# Shaping a minibinder for MazF

The target is the mRNA interferase MazF from Nocardiopsis.

Target sequence: METEEGEQERKPYVVVSNNQRNRALGDCLAVRLTTTRKEAYTTVVPLGPADAPLRGYVLCDEITLLFNDELLEDIGALSHATMTTVATGLKAALGLP

Starting binder: ELSEEEKELFKEIIELLKKAPNMSREDRRKLVEYTFRIIARFARTGSSKAAIALLYLLLSAAQ

Computed backbone of the complex, before any changes:
């Protein structure tokens, strides 16, 4: 999953929808990456040292839609371990096993 | 039971669905955001079957 900046204020997001779907539809599903401290919860995924220089928390229950022309800059990728934890957080947010 | 905030989210979803197929890009974003917020709320309370059923009903109404 790529980490992208979206919206007018250049806020960071993590793209969580697959690339084939994103290319076909011209948009993607994303969750917000924030530096605001959040309490530990199964849908809040803190970034670790392997994700440097990216820092913060992935908010898996704040899913949004971003259009391709809103993706301003690819600012990096989260580690495989963090993306696995994000997948678990997304399942929790949606009530999936 | 739904909180006042959750009732407002449902009202917003219904208003957005009334605009289909003429929803703006921002309307489509709001629909995605609000729908997932409701699903997440029901999943947190252990009501995921209810959330899925309600989402199914809302999508059916949009057609």
């Amino acid at each position: 999953m790529e980490t992208e900046e979206g919206e007018q204020e250049r806020k960071p997001y993590v793209v969580v929808s697959n690339n084939q779907r994103n290319r076909a539809l011209g948009d993607c599903l994303a969750v917000r990456l924030t530096t605001t401290r959040k309490e530990a919860y199964t849908t809040v995924v803190p970034l670790g040292p392997a994700d440097a220089p990216l820092r913060g928390y992935v908010l898996c229950d704040e899913i949004t839609l971003l259009f391709n022309d809103e993706l301003l800059e690819d600012i990096g990728a989260l580690s495989h371990a963090t993306m696995t934890t994000v997948a678990t957080g997304l399942k929790a947010a949606l009530g999936l096993p | 039971e739904l909180s006042e905030e959750e009732k407002e989210l449902f009202k917003e979803i219904i208003e957005l669905l009334k605009k289909a197929p003429n929803m703006s890009r921002e309307d489509r974003r709001k629909l995605v955001e609000y729908t997932f917020r409701i699903i997440a709320r029901f999943a947190r309370t252990g009501s995921s079957k209810a959330a899925i059923a309600l989402l199914y009903l809302l999508l059916s109404a949009a057609q």

All structures here are computed, so read every binding effect as a prediction, not a measurement.

## The edges of the interface

Problem: Neither Glu6 nor Ser48 of the binder touches the target steadily. If a variant with Glu6 to Gln and Ser48 to Tyr were built, would it beat the starting design?

Solution: Most likely, yes, and it becomes the running best. Gln6 stays clear of the target, while Tyr48 rests on target Pro97, a natural partner for an aromatic ring. The binder also shifts, gaining contact with target Leu25 and Leu29 and leaving Thr64, so the benefit may be spread widely.

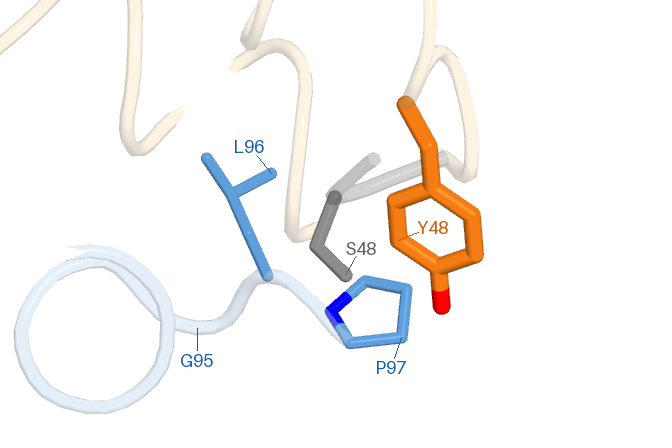
Ser48 to Tyr near target Pro97, with the old side chain gray, the new one orange and target residues blue. In every panel, a dashed line is a polar contact in that particular model; the text follows the consensus of the predictions, so the two can differ.

Problem: Binder Pro21 leans on target Leu25, and Ala40 grazes target Leu94. Would Pro21 to Lys with Ala40 to Arg leave predicted binding unaffected?

Solution: No, predicted binding rises, and both mutations stay. Lys21 only brushes target Ala24 and Leu25, but Arg40 lies against Leu94, perhaps using its long hydrocarbon stem to cover what alanine barely reaches.

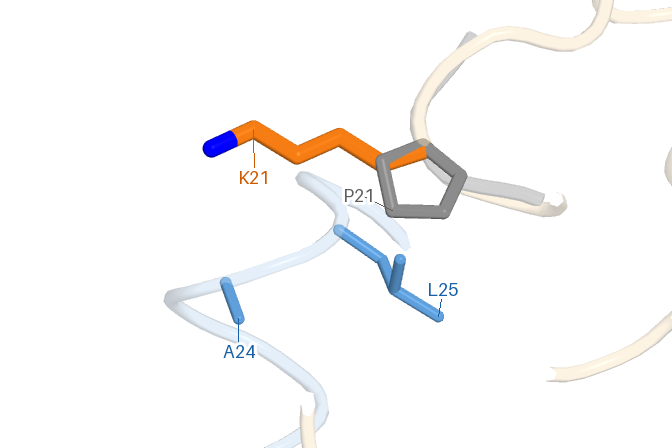
Pro21 to Lys beside target Ala24 and Leu25.

## Along the binder's second and third helices

Problem: Binder Arg25 touches target Phe67 and forms a salt bridge with Asp69. Binder Leu59 nestles against target Val16, Ser17 and Leu29, with a backbone hydrogen bond to Asn18. Would Arg25 to Ser with Leu59 to Lys be expected to raise or lower binding?

Solution: Lower it sharply, most likely, and the running best stands. No reliable complex emerges. Serine cannot form the salt bridge, and lysine brings charge to a largely nonpolar spot; either could be responsible.

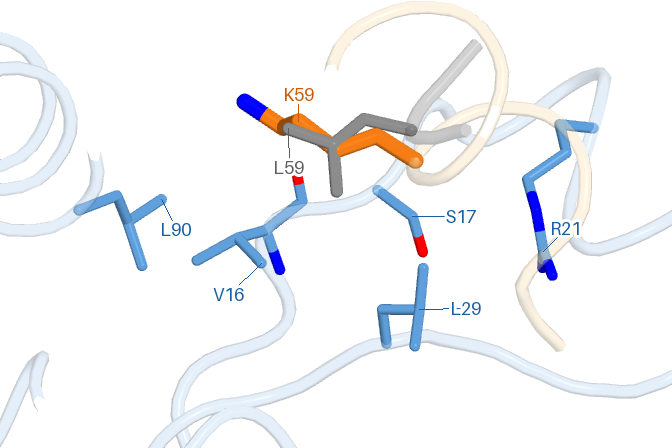
Leu59 to Lys near target Val16, Ser17 and Leu29.

Problem: Binder Arg29 touches target Phe67, hydrogen-bonds to the Leu65 backbone and pairs with Glu70. Binder Ile52 skims target Leu96. Does Arg29 to Ile with Ile52 to Asn do anything to modelled binding?

Solution: Yes, it strengthens predicted binding and gives a new running best. Ile29 keeps only the Phe67 contact, and Asn52 brushes target Lys91 and Leu96. Arg29's polar bonds appear dispensable, with a compact hydrophobic side chain enough for the ring.

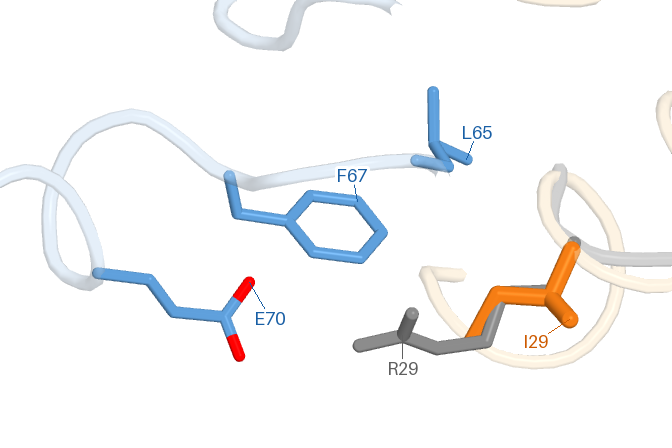
Arg29 to Ile beside target Leu65, Phe67 and Glu70.

Problem: Binder Arg40 lies on target Leu94, and Ser60 lightly touches target Asn18 and Arg21. Does Arg40 to Trp with Ser60 to Trp improve predicted binding, or is it a liability?

Solution: It is a large predicted liability and is dropped. Trp40 still meets target Leu94 and Trp60 presses on Asn18. The contacts don't explain the loss, though the rings may be too bulky.

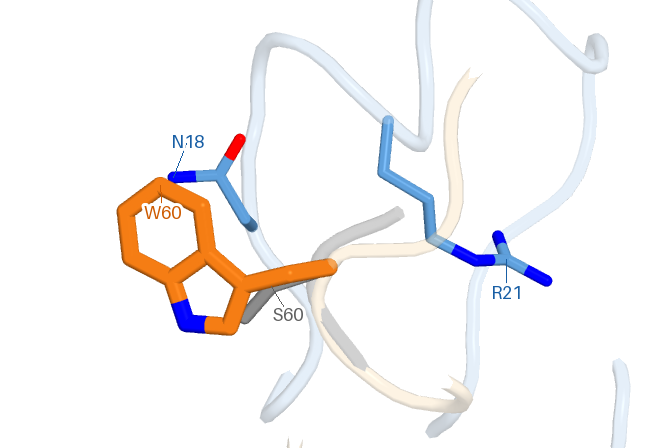
Ser60 to Trp beside target Asn18 and Arg21.

Problem: Binder Ile39 sits on target Leu94, and Ala62 on target Arg21. Suppose Ile39 to Val and Ala62 to Tyr were present. Would the predictions make this a poorer binder?

Solution: Yes, a poorer one by prediction, so neither is kept. Val39 retains target Leu94 with a shorter side chain, while Tyr62 meets Ala24 instead of Arg21. Thinner packing or the displaced contact could account for it.

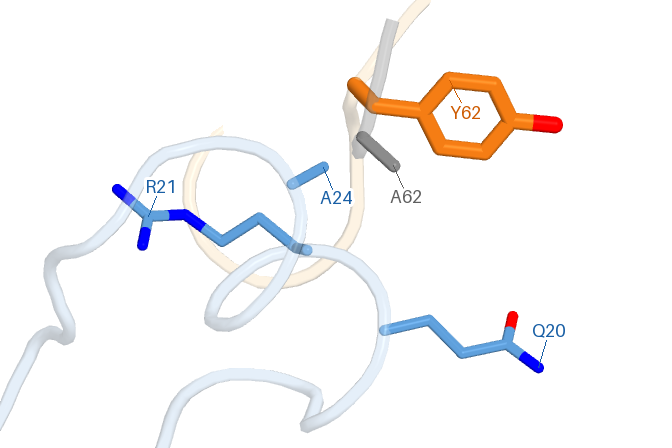
Ala62 to Tyr near target Gln20, Arg21 and Ala24.

## The target's strands and C-terminal tail

Problem: Binder Arg28 forms a salt bridge with target Asp27 and a hydrogen bond to the Leu25 backbone. Binder Leu55 rests on target Leu94. Would a variant with Arg28 to Glu and Leu55 to Ala beat the running best?

Solution: Probably not; it falls far short and is discarded. Its position on the target becomes uncertain. Glutamate would likely repel target Asp27, and alanine offers Leu94 little surface.

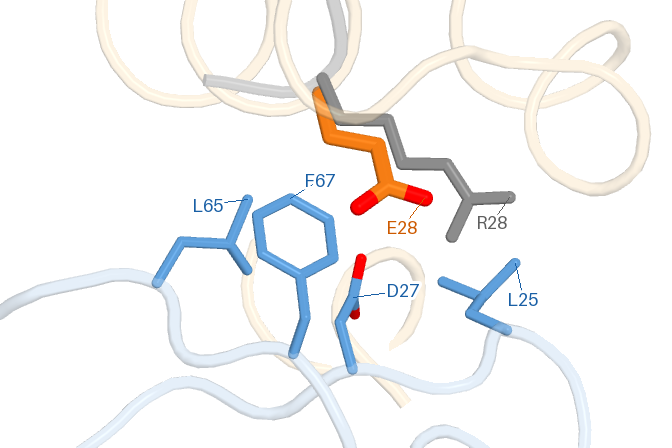
Arg28 to Glu near target Leu25 and Asp27.

Problem: Binder Ile29 contacts target Phe67, and Tyr48 covers target Pro97. Is it true that Ile29 to Trp with Tyr48 to Gly would leave computed binding unaffected?

Solution: No, predicted binding drops steeply, and both are dropped. No dependable arrangement is found. Tryptophan may crowd target Phe67, while glycine removes the ring and tends to loosen helices.

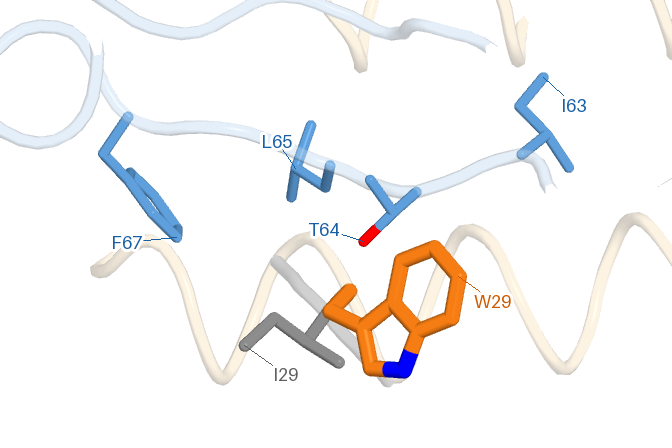
Ile29 to Trp near target Leu65 and Phe67.

Problem: Binder Ala51 touches target Leu96, and Ala62 touches target Arg21. Relative to the running best, would Ala51 to Pro with Ala62 to Thr be predicted to raise or lower binding?

Solution: Lower it greatly, most likely, so the alanines stay. The complex cannot be modelled with confidence. Proline may distort the binder's third helix, and branched threonine may fit poorly against target Arg21.

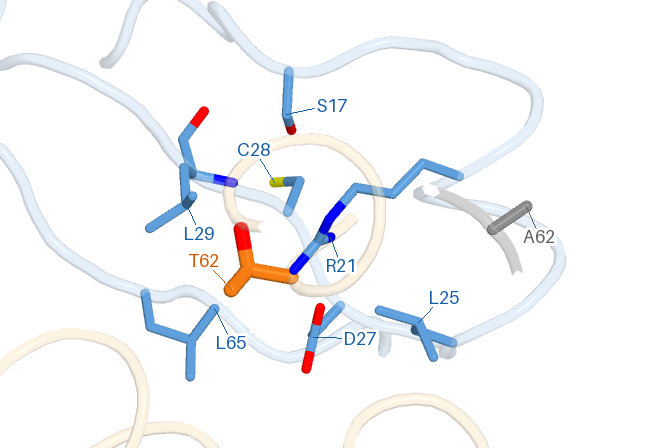
Ala62 to Thr near target Arg21, Leu25 and Leu29.

Problem: Binder Arg28 holds target Asp27 and the Leu25 backbone, while Ala43 tucks against target Gly95 and Leu96. Does Arg28 to Ile with Ala43 to Lys affect modelled binding at all?

Solution: Yes, it severely weakens predicted binding and is rejected. There is no trustworthy docking. Isoleucine cannot make arginine's polar bonds, and lysine may be too large for alanine's niche.

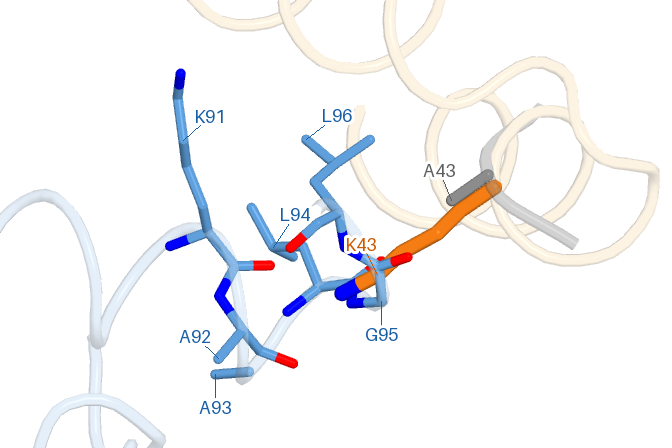
Ala43 to Lys near target Leu94, Gly95 and Leu96.

Problem: Binder Arg25 and Arg28 pair with target Asp69 and Asp27, respectively. Is Arg25 to Ala with Arg28 to Lys an improvement or a liability?

Solution: A major predicted liability, so both arginines remain. The binder finds no convincing placement, even with positive charge retained at 28. Losing Arg25 may suffice, or lysine may lack arginine's reach and hydrogen-bonding geometry.

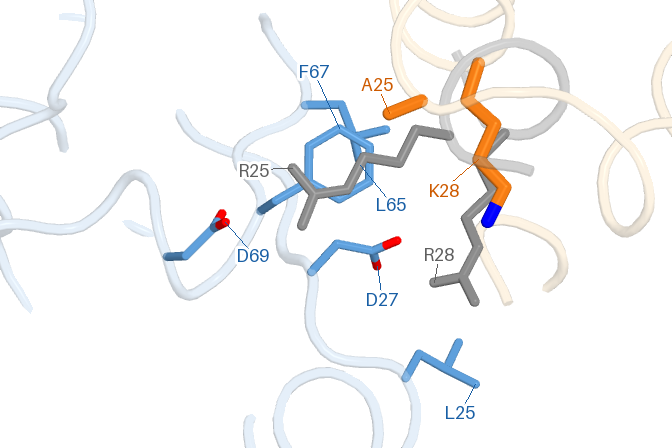
Arg25 to Ala and Arg28 to Lys near target Asp27, Phe67 and Asp69.

## The hydrophobic patch around target Leu94

Problem: Binder Phe36 spans target Ile63 and Leu94, and Ala61 grazes target Arg21 and Leu25. With Phe36 to Leu and Ala61 to Gly, would the expected binding be poorer?

Solution: No, it is predicted to be better, and this becomes the running best. Leu36 keeps both partners, and Gly61 brushes only target Arg21. Leucine may fit more comfortably, or glycine may relax the binder's end; the contacts don't settle it.

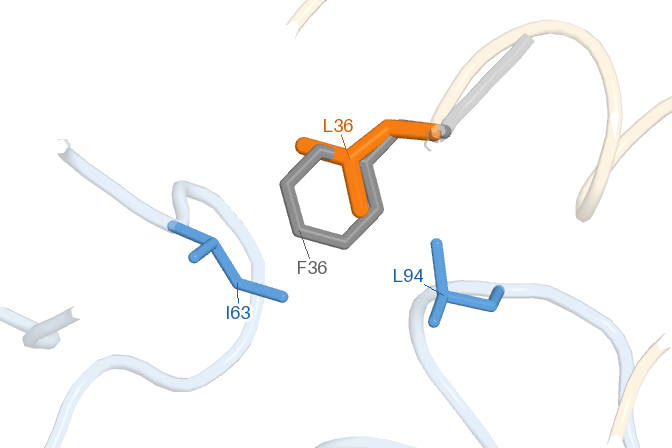
Phe36 to Leu beside target Ile63 and Leu94.

Problem: Binder Lys21 skims target Ala24 and Leu25, and Leu55 sits on target Leu94. Would a variant with Lys21 to Arg and Leu55 to Val outdo the running best?

Solution: Probably not; they come out about even, and the running best stays. The binder's Arg21 makes the same light contacts. Val55 only grazes target Leu94 and Leu96, and binder Leu36 loses Leu94, suggesting this patch tolerates some loosening.

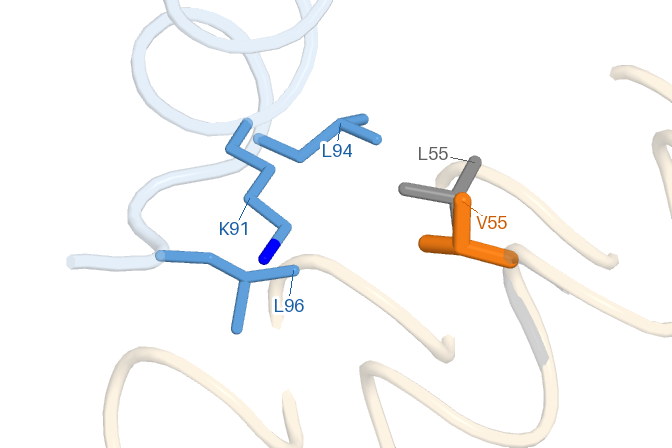
Leu55 to Val near target Lys91, Leu94 and Leu96.

Problem: Binder Tyr48 lies on target Pro97. Binder Leu58 touches target Leu29 and hydrogen-bonds through its backbone to Arg21. Would Tyr48 to Arg with Leu58 to Lys leave computed binding untouched?

Solution: No, predicted binding plunges, and neither is adopted. No credible bound structure appears. Both mutations put charges against nonpolar partners, and Lys58 might also repel target Arg21.

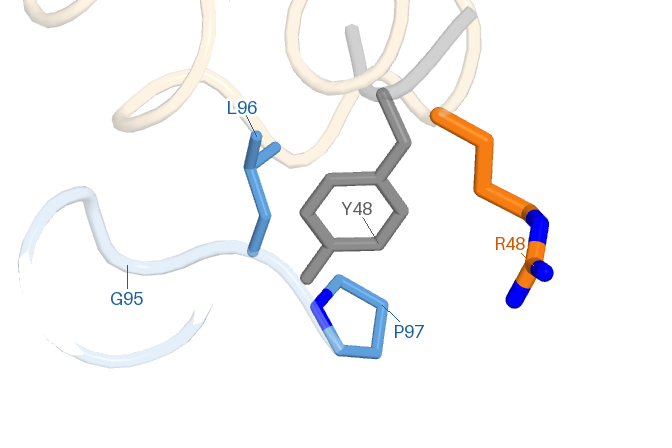
Tyr48 to Arg near target Gly95, Leu96 and Pro97.

## The binder's third helix and its surroundings

Problem: Binder Ile14 has no lasting target contact, and Ser60 brushes target Asn18 and Arg21. Is Ile14 to Val with Ser60 to Asn expected to raise or lower binding?

Solution: Neither; predicted binding is essentially unchanged, and the running best stands. Val14 remains off the interface. Asn60 settles against target Asn18, so this site seems to accept a modest polar residue.

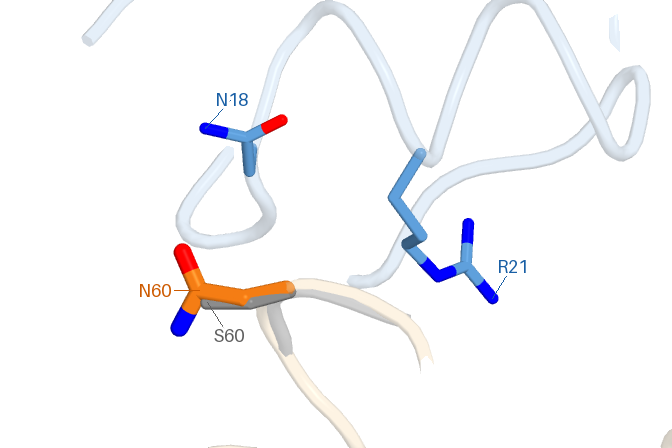
Ser60 to Asn beside target Asn18 and Arg21.

Problem: Binder Ala50 and Ala53 have no steady target partners. Does Ala50 to Gly with Ala53 to Met do anything to modelled binding?

Solution: Not really; the pair is predicted to be neutral and is left out. Neither new residue engages the target, which probably explains the indifference.

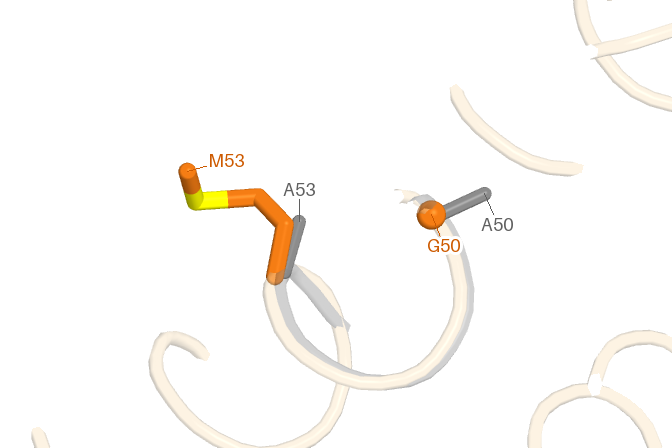
Ala50 to Gly and Ala53 to Met, with no target residue close enough to draw.

Problem: Binder Lys21 lightly touches target Ala24 and Leu25, as Asn52 does target Lys91 and Leu96. Does Lys21 to Trp with Asn52 to Tyr help or hurt predicted binding?

Solution: Neither, so the running best is unchanged. Trp21 merely grazes target Leu25. Tyr52 lies against target Lys91, Leu96 and Pro97 and hydrogen-bonds to the Pro97 backbone, but binder Leu36 loses Leu94, possibly cancelling the gain.

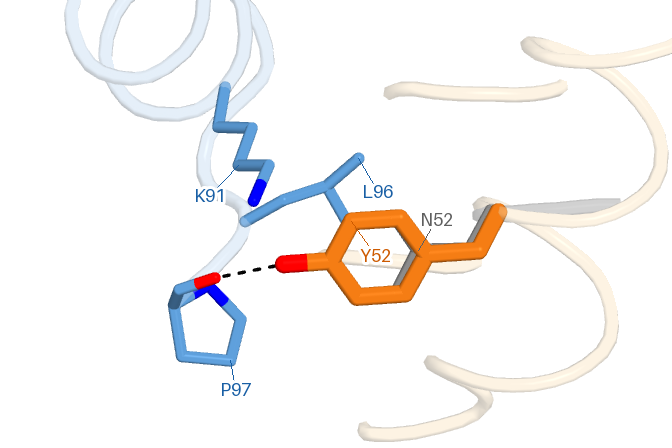
Asn52 to Tyr beside target Lys91, Leu96 and Pro97.

Problem: Binder Arg40 rests on target Leu94, and Leu59 on target Val16, Ser17 and Leu29. Suppose Arg40 to Val and Leu59 to Asn were present. Would the binder be expected to do worse?

Solution: Yes, it is predicted to be poorer and is set aside. Val40 still reaches target Leu94. Asn59 preserves the backbone bond to target Asn18 but loses leucine's packing, a plausible cause.

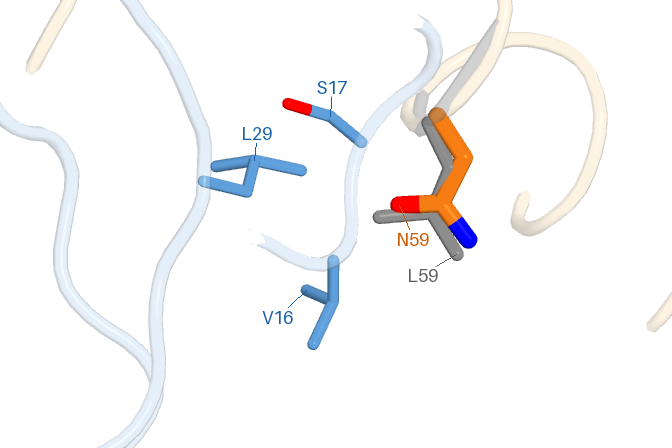
Leu59 to Asn near target Val16, Ser17 and Leu29.

## What MazF wants from a binder

The best design comes from round 12 and is predicted to bind far better than the start. It carries Glu6 to Gln, Pro21 to Lys, Arg29 to Ile, Phe36 to Leu, Ala40 to Arg, Ser48 to Tyr, Ile52 to Asn and Ala61 to Gly.

Final binder: ELSEEQKELFKEIIELLKKAKNMSREDRIKLVEYTLRIIRRFARTGSYKAANALLYLLLSGAQ

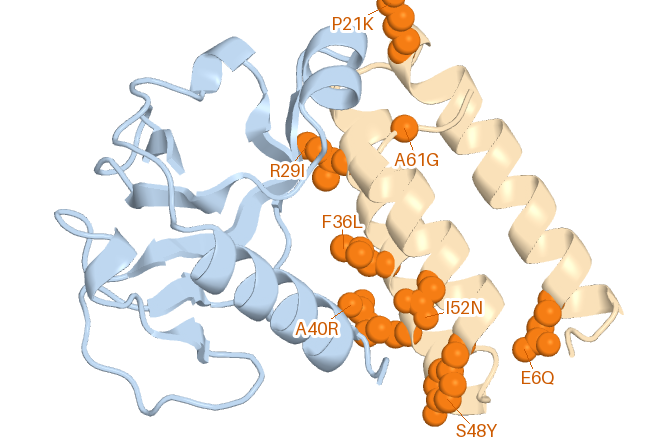
The final complex, with the target pale blue, the binder pale orange and the changed side chains as orange spheres.

Mutations came in pairs, so individual roles remain inferences. The predictions favor arginines at binder positions 25 and 28, facing target Asp69 and Asp27; every variant replacing either fares far worse.

Elsewhere they mostly favor medium-sized hydrophobic side chains. Binder Ile29 meets target Phe67, Val32 meets Leu29 and Leu65, and Leu58 and Leu59 cover Leu29. Binder Leu36, Ile39, Leu55 and Arg40 surround target Leu94. Against the target's tail, the favored residues are alanines at 43 and 51 and tyrosine at 48. Positions 21, 50, 52 and 53 appear permissive.

The predictions argue against charged or polar replacements at 58 and 59, proline in the third helix, and larger side chains at 43 or 62. They also counsel caution with tryptophan at 29, 40 or 60, since extra bulk brings no assured gain.